Interviewer: The target is the probable mitochondrial tetraacyldisaccharide 4'-kinase (LPXK) of Arabidopsis thaliana: IASSLYGVALQIRRSLYRYSLLQKHRLPVPVISVGNLSWGGNGKTPMVEYISQFLVDSGLTPLILTRGYAGGDEVKMLERHLRGGPVKIGVGANRAATAALFLDKYGCVDSSSLRSFFDLHERAQVWTISEKIGCIILDDGMQHWSLSRDLEIVMLNGLNPWGNGHLMPHGPLREPLLALERADVAVVHHVDLITKQSLRDIENMIQGFKKSIPIFYSKMVPKYLFDVKNARSHVALEALRCASVLCVSAIGSADAFVKSIEMTGAHYVDRLDFSDHHLFEAEDVETMSRRAKGLEHKSNCKPIIVVTEKDYDRDPEILKCLDSYTVLVLCSELQITPILETDVDSFNYTLMKALAAKFYVSS

The starting binder is a nanobody, numbered sequentially like the target: QVQLVESGGGVVQPGRSLRLSCAASGFTFSSMAMAWYRQAPGKQRELVAFISSGSDTINYADSVKGRFTISRDNSKNTMYLQMNSLKPEDTAVYYCARVKIFETSGAERVFDYWGQGTQVTVSS

This is the structural model for those sequences.
């Protein structure tokens, strides 16, 4: 009954916007929305980071807008990764008001400069870094209808794209699958962990709602580890080769994490999965120690405990209580994966073309 | 209508503890960041502690680090400030504030509602 009431409320809101009974705000810079249809493990935050870094490398300063409530550990990770660079991260429930504050404080790149930037970028790379805001990225923006966007990117978890097919609270869907009609681009995440048939099934479902939608593919690529006792350390992935590893996580994609560790060449891999967003407590640390000791007996070597960045960022200090074991944090990056050896720059080109189109809309 | 009501203030000897509460109503408390500010006689209002909606970002003024602990109970719509090892310089009116917008770097915070304040006096 609650899911049915939620579904009705969503339909009423959709109708209000469709018939212009509620107004959308237009912002003076391009707006990219990165969102999802369901909770958990779909690569949204890594994609926000990817797009942010691409824009910085291209000479634009992005502003990321996020609500920052229950998923705030992802805001911590974004901030840690983007610290020291030009990216601004604004947190507030009213994205339009947050945008206005930041555009007033930092300035925005004017329309003629943006038009020139996007026209020139199609032909040749011109590197110019501006401190003024040149693009806005809506983190988890799909359900935030009050702002116009120039590009709607929808992330899908390849391992579980639809959940049980039901809206919250009965299932994990935040909107009906029909909402895919609003997407300009779909990205299937964890593509390296699913079969070709599963990928085809996902593609067919997406295209059933929007036939000509561009579909891209992504995966997480492990890069290095760091020791929880020294966050500035960089430990090569090879340290896990032939090791006994205990994978500990409280994330929505624990299977993806464990498979990543198995691929490093570890000799023994055990896992201890907590529910998504679980905050580790002293008794959890005790459980980790007991599990590690058991693995030690099986493997005749002292295991390495490996956690995700999300788990570290939730509470860096609690993990330091594991005095008897090395505890490492796996650091990964999102990679756009060309499945059929098509144009490797196709995703970045699609981004730039969509943003350029903002300046050629007929009046 | 948004209401923020502070309680738990009083007169206390140096070295003792107090726990302040801020009862919130009229909005979805669990989706808003909150802060404690204080204003001592003759001084400007200053930040004491900040807590994000999910308790994932917590900041303290240097003068209170290690002595004060901010927390929240989203099920009770209440924010707390545990003040230990109180000093005479902690004497001030303490205000609960709702944070409308913030920058993760800490460079910008915008508040839209304030409580009436509760007096904390630390004297021998």
């Amino acid at each position: 009954i609650a899911s049915s009431l939620y579904g009705v409320a969503l339909q009423i809101r959709r109708s209000l916007y469709r018939y212009s009974l509620l107004q959308k705000h237009r912002l003076p810079v391009p707006v990219i929305s990165v969102g999802n249809l369901s909770w958990g493990g779909n690569g949204k935050t890594p994609m926000v980071e990817y797009i942010s870094q691409f824009l910085v490398d291209s000479g634009l300063t992005p502003l990321i807008l996020t609500r920052g409530y229950a998923g705030g550990d992802e805001v911590k990770m974004l901030e840690r990764h983007l610290r020291g660079g030009p990216v601004k991260i604004g947190v507030g429930a009213n994205r339009a008001a947050t945008a206005a504050l930041f555009l007033d404080k930092y300035g925005c790149v004017d329309s003629s400069s943006l038009r020139s930037f996007f026209d020139l970028h199609e032909r040749a790379q011109v590197w110019t870094i501006s401190e003024k805001i040149g693009c806005i990225i809506l983190d988890d923006g799909m359900q935030h209808w009050s702002l116009s966007r120039d590009l709607e990117i929808v992330m899908l978890n390849g391992l579980n794209p639809w959940g049980n097919g039901h809206l919250m609270p009965h299932g994990p869907l935040r909107e009906p699958l029909l909402a895919l009609e609003r997407a300009d681009v779909a990205v299937v995440h964890h593509v390296d962990l699913i079969t070709k048939q599963s990928l085809r099934d996902i593609e067919n479902m997406i295209q059933g709602f929007k036939k000509s939608i561009p579909i891209f593919y992504s995966k997480m690529v492990p890069k290095y580890l760091f020791d929880v006792k020294n966050a500035r350390s960089h430990v090569a992935l090879e340290a896990l080769r032939c090791a006994s590893v205990l994978c500990v996580s409280a994330i929505g994609s624990a299977d993806a994490f464990v498979k990543s560790i198995e691929m490093t060449g570890a000799h023994y891999v055990d896992r201890l999965d907590f529910s998504d967003h679980h905050l580790f407590e002293a008794e959890d640390v005790e459980t980790m120690s007991r599990r590690a000791k058991g693995l030690e007996h099986k493997s005749n070597c002292k295991p390495i405990i490996v956690v995700t960045e999300k788990d570290y960022d939730r509470d860096p200090e609690i993990l330091k209580c594991l005095d008897s074991y090395t505890v490492l944090v796996l650091c990964s990056e999102l990679q756009i994966t060309p499945i059929l050896e098509t144009d490797v720059d196709s995703f970045n080109y699609t981004l730039m073309k969509a943003l350029a189109a903002k300046f050629y809309v007929s009046s | 209508q948004v209401q923020l009501v502070e309680s738990g203030g009083g007169v206390v000897q140096p070295g003792r503890s107090l726990r302040l509460s801020c009862a919130a109503s009229g909005f979805t408390f669990s989706s808003m960041a909150m802060a404690w500010y204080r204003q001592a006689p003759g001084k400007q209002r200053e930040l004491v502690a900040f807590i994000s909606s999910g308790s994932d970002t917590i900041n303290y003024a240097d003068s209170v680090k290690g002595r004060f602990t901010i927390s929240r109970d989203n099920s009770k719509n209440t924010m707390y400030l545990q003040m230990n090892s109180l000093k005479p310089e902690d004497t001030a009116v303490y205000y609960c504030a709702r944070v409308k917008i913030f920058e993760t770097s800490g460079a910008e915070r915008v508040f839209d509602y304030w409580g009436q304040g509760t007096q904390v006096t630390v004297s021998s």

Designer: All structures and binding outcomes here are computed predictions, not measurements.

Interviewer: What does Glu108Met do in the binder's CDR3?

Designer: Glu108 rests against target Leu101 and forms a salt bridge with Lys105. The mutation is predicted to improve binding, giving a new parent. Methionine touches target Leu101, Phe102 and Lys105, suggesting that nonpolar coverage is worth more here than the charge pair.

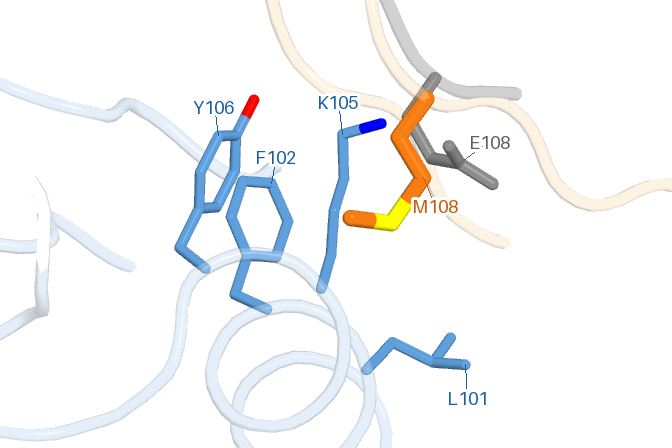
Glu108Met, with the old side chain gray, the new one orange, and target residues including Leu101, Phe102 and Lys105 blue. The close-ups each come from a single predicted structure, whose polar contacts are dashed; only those that persist from model to model count as bonds in the text.

Interviewer: And Ile101Met, in the same loop?

Designer: Ile101 lies against Ala97, Thr98 and Leu101 of the target. Predicted binding is about the same, so the parent stays. Methionine reaches the same residues and apparently adds nothing.

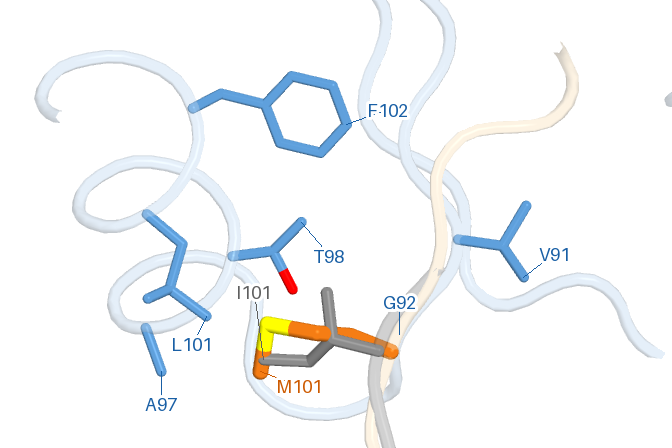
Ile101Met beside target Ala97, Thr98 and Leu101.

Interviewer: What about Thr57Lys, in CDR2?

Designer: Thr57 has no consistent contact with the target. Lysine is predicted to be tolerated, without gain, and is not kept. It forms a salt bridge with target Glu79, which may only repay the cost of taking water away from both charges.

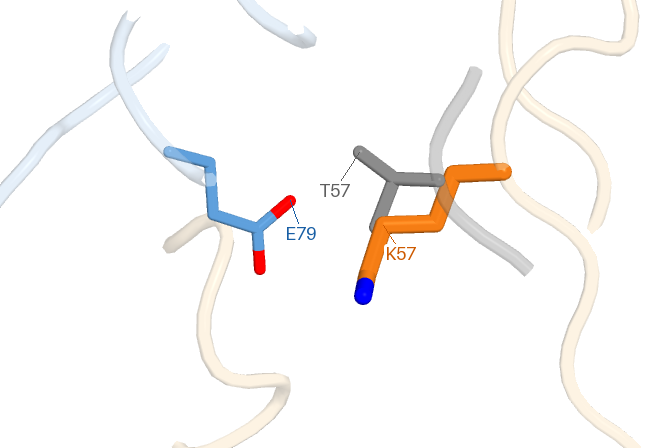
Thr57Lys beside target Glu79.

Interviewer: And Thr57Phe?

Designer: Replacing that unengaged threonine gives a better predicted binder, which becomes the parent. The ring lies against target Val75, Lys76 and Glu79, probably covering the valine and the hydrocarbon stems of the charged side chains.

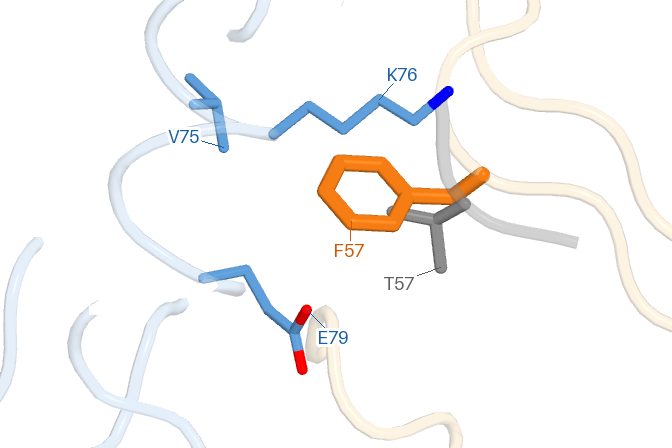
Thr57Phe beside target Val75, Lys76 and Glu79.

Interviewer: The next round combines Ser53Thr and Ile101Thr. What happens?

Designer: Ser53, in CDR2, hydrogen-bonds to the backbone of target Gly68, while Ile101 meets target Ala97, Thr98 and Leu101. The pair is predicted to bind about as well, leaving the parent unchanged. Thr53 keeps the hydrogen bond, and Thr101 makes one to target Thr98 while touching Leu101 and Phe102. Binder Phe57 slips off target Val75 and Lys76, so gains and losses may cancel.

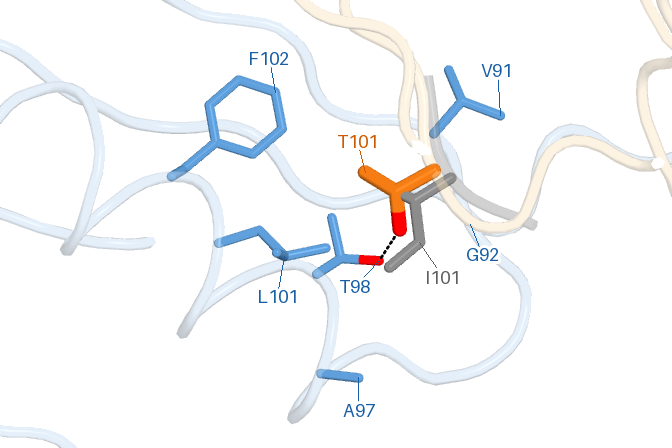
Ile101Thr beside target Thr98, Leu101 and Phe102.

Interviewer: How does Glu103Gln fare in CDR3?

Designer: Glu103 sits against target Phe102 and Tyr106, hydrogen-bonding to the tyrosine. The variant is predicted to bind worse and is dropped. Glutamine preserves those contacts, so they don't explain the result. The cost may lie elsewhere: binder Asp56 approaches the like-charged target Asp73, and packing against target Lys76 and Leu101 thins.

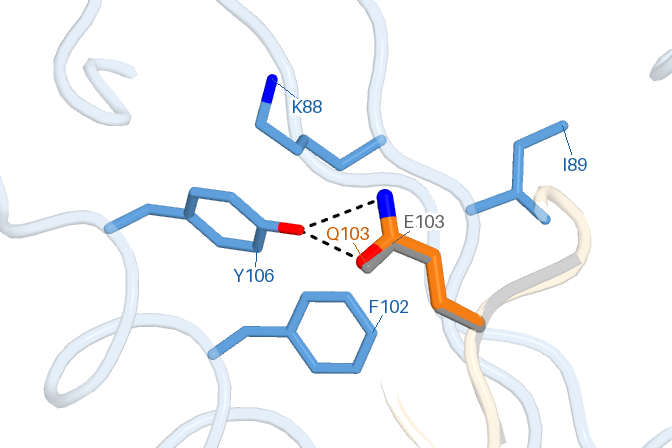
Glu103Gln beside target Phe102 and Tyr106.

Interviewer: What about Met108Tyr?

Designer: Met108 covers target Leu101, Phe102 and Lys105. Tyrosine is predicted to be advantageous and joins the parent. It has the same partners, but its broad, rigid ring may fit this helix face more closely. Binder Lys100 now reaches target Leu101, and binder Ile101 trades target Ala97 for Phe102.

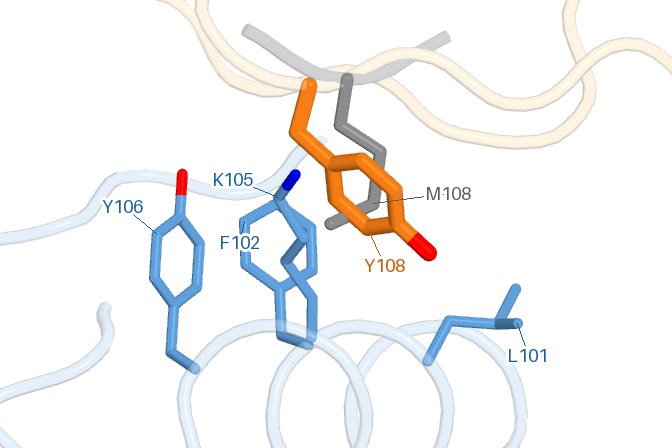
Met108Tyr beside target Leu101, Phe102 and Lys105.

Interviewer: And Ile101His together with Glu103Phe?

Designer: Ile101 touches target Thr98, Leu101 and Phe102, and Glu103 holds its hydrogen bond to target Tyr106. This is a far poorer predicted binder, so the parent stands. The nanobody cannot be placed reliably, leaving no new contacts to interpret. A polar ring on a largely nonpolar patch could hurt, as could losing the hydrogen bond, but their effects cannot be separated.

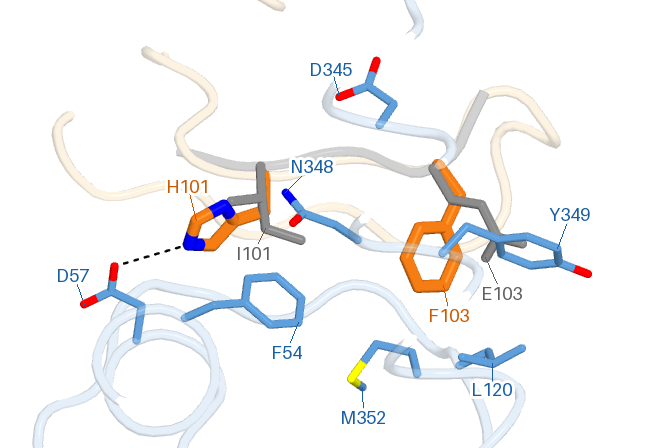
Ile101His and Glu103Phe, with the old binder overlaid on the new pose, near target Phe54, Tyr349 and Met352.

Interviewer: What do Phe102Met and Ser105His do in CDR3?

Designer: Binder Phe102 leans on target Val91, and their backbones share a hydrogen bond. Ser105 only grazes target Glu79. The pair is predicted to impair binding severely and is discarded. No trustworthy arrangement emerges, so the cause is uncertain: perhaps the lost ring at 102, perhaps the added bulk at 105.

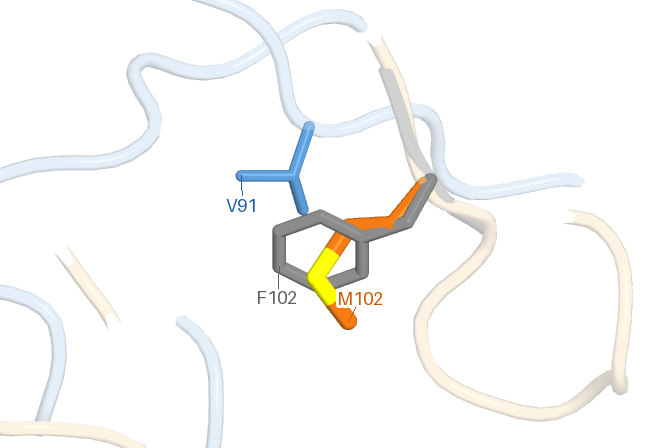
Phe102Met beside target Val91.

Interviewer: And Phe102Met with Glu103Trp?

Designer: In the parent, position 102 engages target Val91, and position 103 target Phe102 and Tyr106. The variant is predicted to bind far worse and is set aside, again without a dependable placement. Phe102Met is common to both rounds, but never appears alone, so it cannot take sole blame.

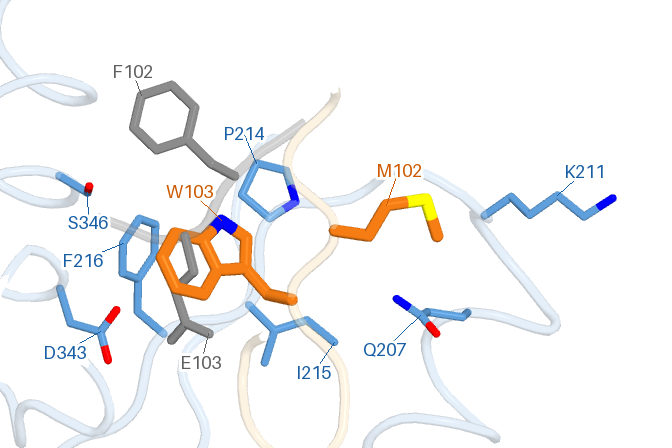
Phe102Met and Glu103Trp, with the old binder overlaid on the new pose, near target Pro214, Ile215 and Phe216.

Interviewer: What about Phe102Trp with Ala107Ser?

Designer: Binder Phe102 pairs with target Val91, while Ala107, also in CDR3, just brushes target Tyr106. The combination is predicted to bind slightly better and becomes the parent. Both new residues keep those contacts, and the backbone of binder Asp56 gains a hydrogen bond to target Lys76. The larger ring may cover the valine more fully, though either mutation could be responsible.

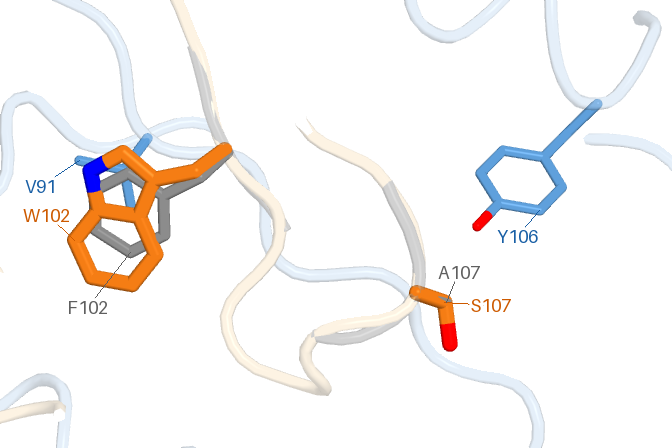
Phe102Trp and Ala107Ser beside target Val91 and Tyr106.

Interviewer: How does Ile101Leu compare?

Designer: Ile101 still meets target Thr98, Leu101 and Phe102. Leucine is predicted to be damaging, so isoleucine stays. The partners are unchanged, but binder Tyr108 loses contact with target Leu101. Moving the side chain's branch may disturb neighboring packing, outweighing the hydrogen bonds binder Ser53 gains to the target backbone at Gly68 and Ala70.

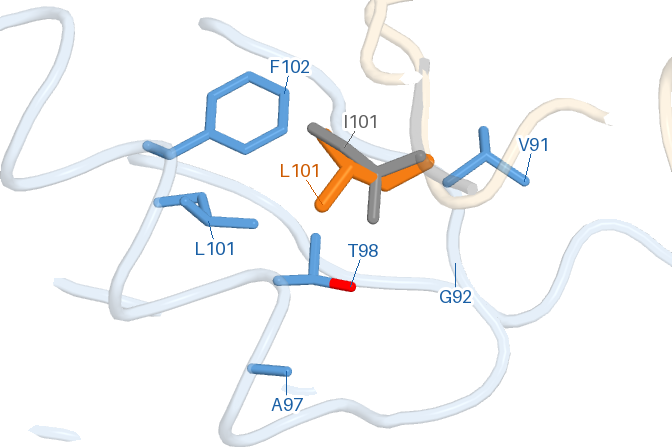
Ile101Leu beside target Thr98, Leu101 and Phe102.

Interviewer: Back in CDR2, what does Phe57Glu do?

Designer: Phe57 covers target Val75, Lys76 and Glu79. The mutation is predicted to impair binding greatly and is rejected. Glutamate finds no lasting contact, and binder Asp56 loses its hydrogen bond to target Gly72. Lost ring packing probably matters, perhaps compounded by repulsion from target Glu79.

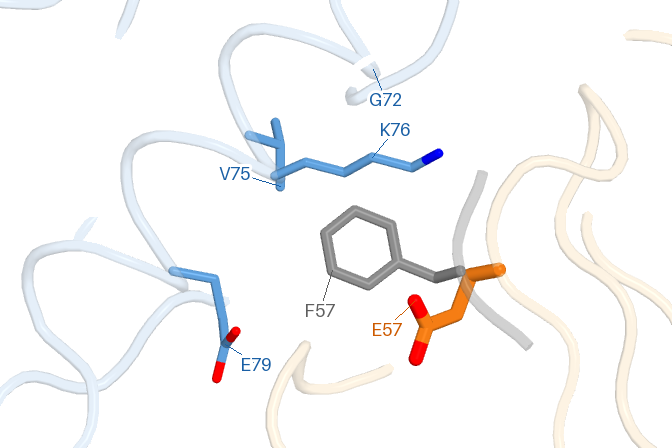
Phe57Glu beside target Val75, Lys76 and Glu79.

Interviewer: And Asp56Leu with Ile101Trp?

Designer: Asp56 touches and hydrogen-bonds to target Gly72 and Lys76, while Ile101 sits on target Thr98, Leu101 and Phe102. The result is a much poorer predicted binder and is not kept. Leu56 retains target Lys76 and reaches Arg314, but loses Gly72. Trp101 keeps isoleucine's partners, yet binder Glu103 loses its hydrogen bond, and Thr104 and Tyr108 lose some packing. Crowding in CDR3 is plausible, although neither mutation is isolated.

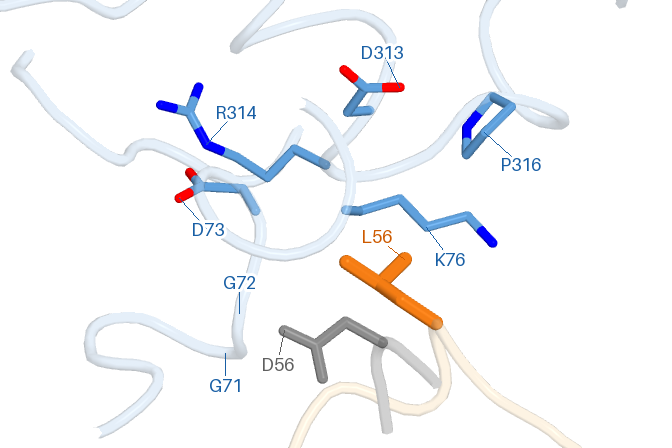
Asp56Leu beside target Gly72, Lys76 and Arg314.

Interviewer: Which design is best overall?

Designer: The one carrying Thr57Phe, Phe102Trp, Ala107Ser and Glu108Tyr. It is predicted to bind far better than the start, with a confidently modelled interface.

Its sequence is: QVQLVESGGGVVQPGRSLRLSCAASGFTFSSMAMAWYRQAPGKQRELVAFISSGSDFINYADSVKGRFTISRDNSKNTMYLQMNSLKPEDTAVYYCARVKIWETSGSYRVFDYWGQGTQVTVSS

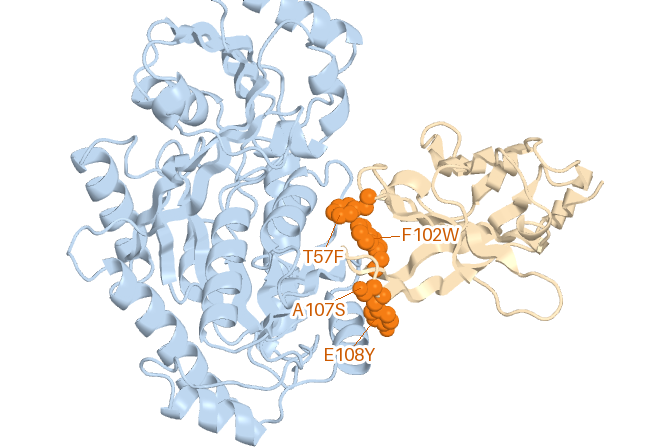
The final complex, with the target pale blue, the binder pale orange, and side chains that differ from the start as orange spheres.

Interviewer: What does this target want from a binder?

Designer: The predictions favor aromatic rings against two target helices: phenylalanine at binder position 57, over Val75, Lys76 and Glu79, and tyrosine at 108, over Leu101, Phe102 and Lys105. At both, packing does better than a salt bridge.

Binder positions 102 and 104 pair backbone to backbone with target Val91 and Ile89. An aromatic residue appears to suit 102, while Thr104 is never varied. Position 101 favors isoleucine over leucine and accepts methionine, or threonine alongside Ser53Thr. Glutamate is preferred to glutamine at 103, and Asp56 seems worth keeping for its hydrogen bond to target Gly72.

The predictions argue against glutamate at 57. Less certainly, since these occur only in pairs, they also discourage rings at 101 or 103, methionine at 102, histidine at 105 and leucine at 56.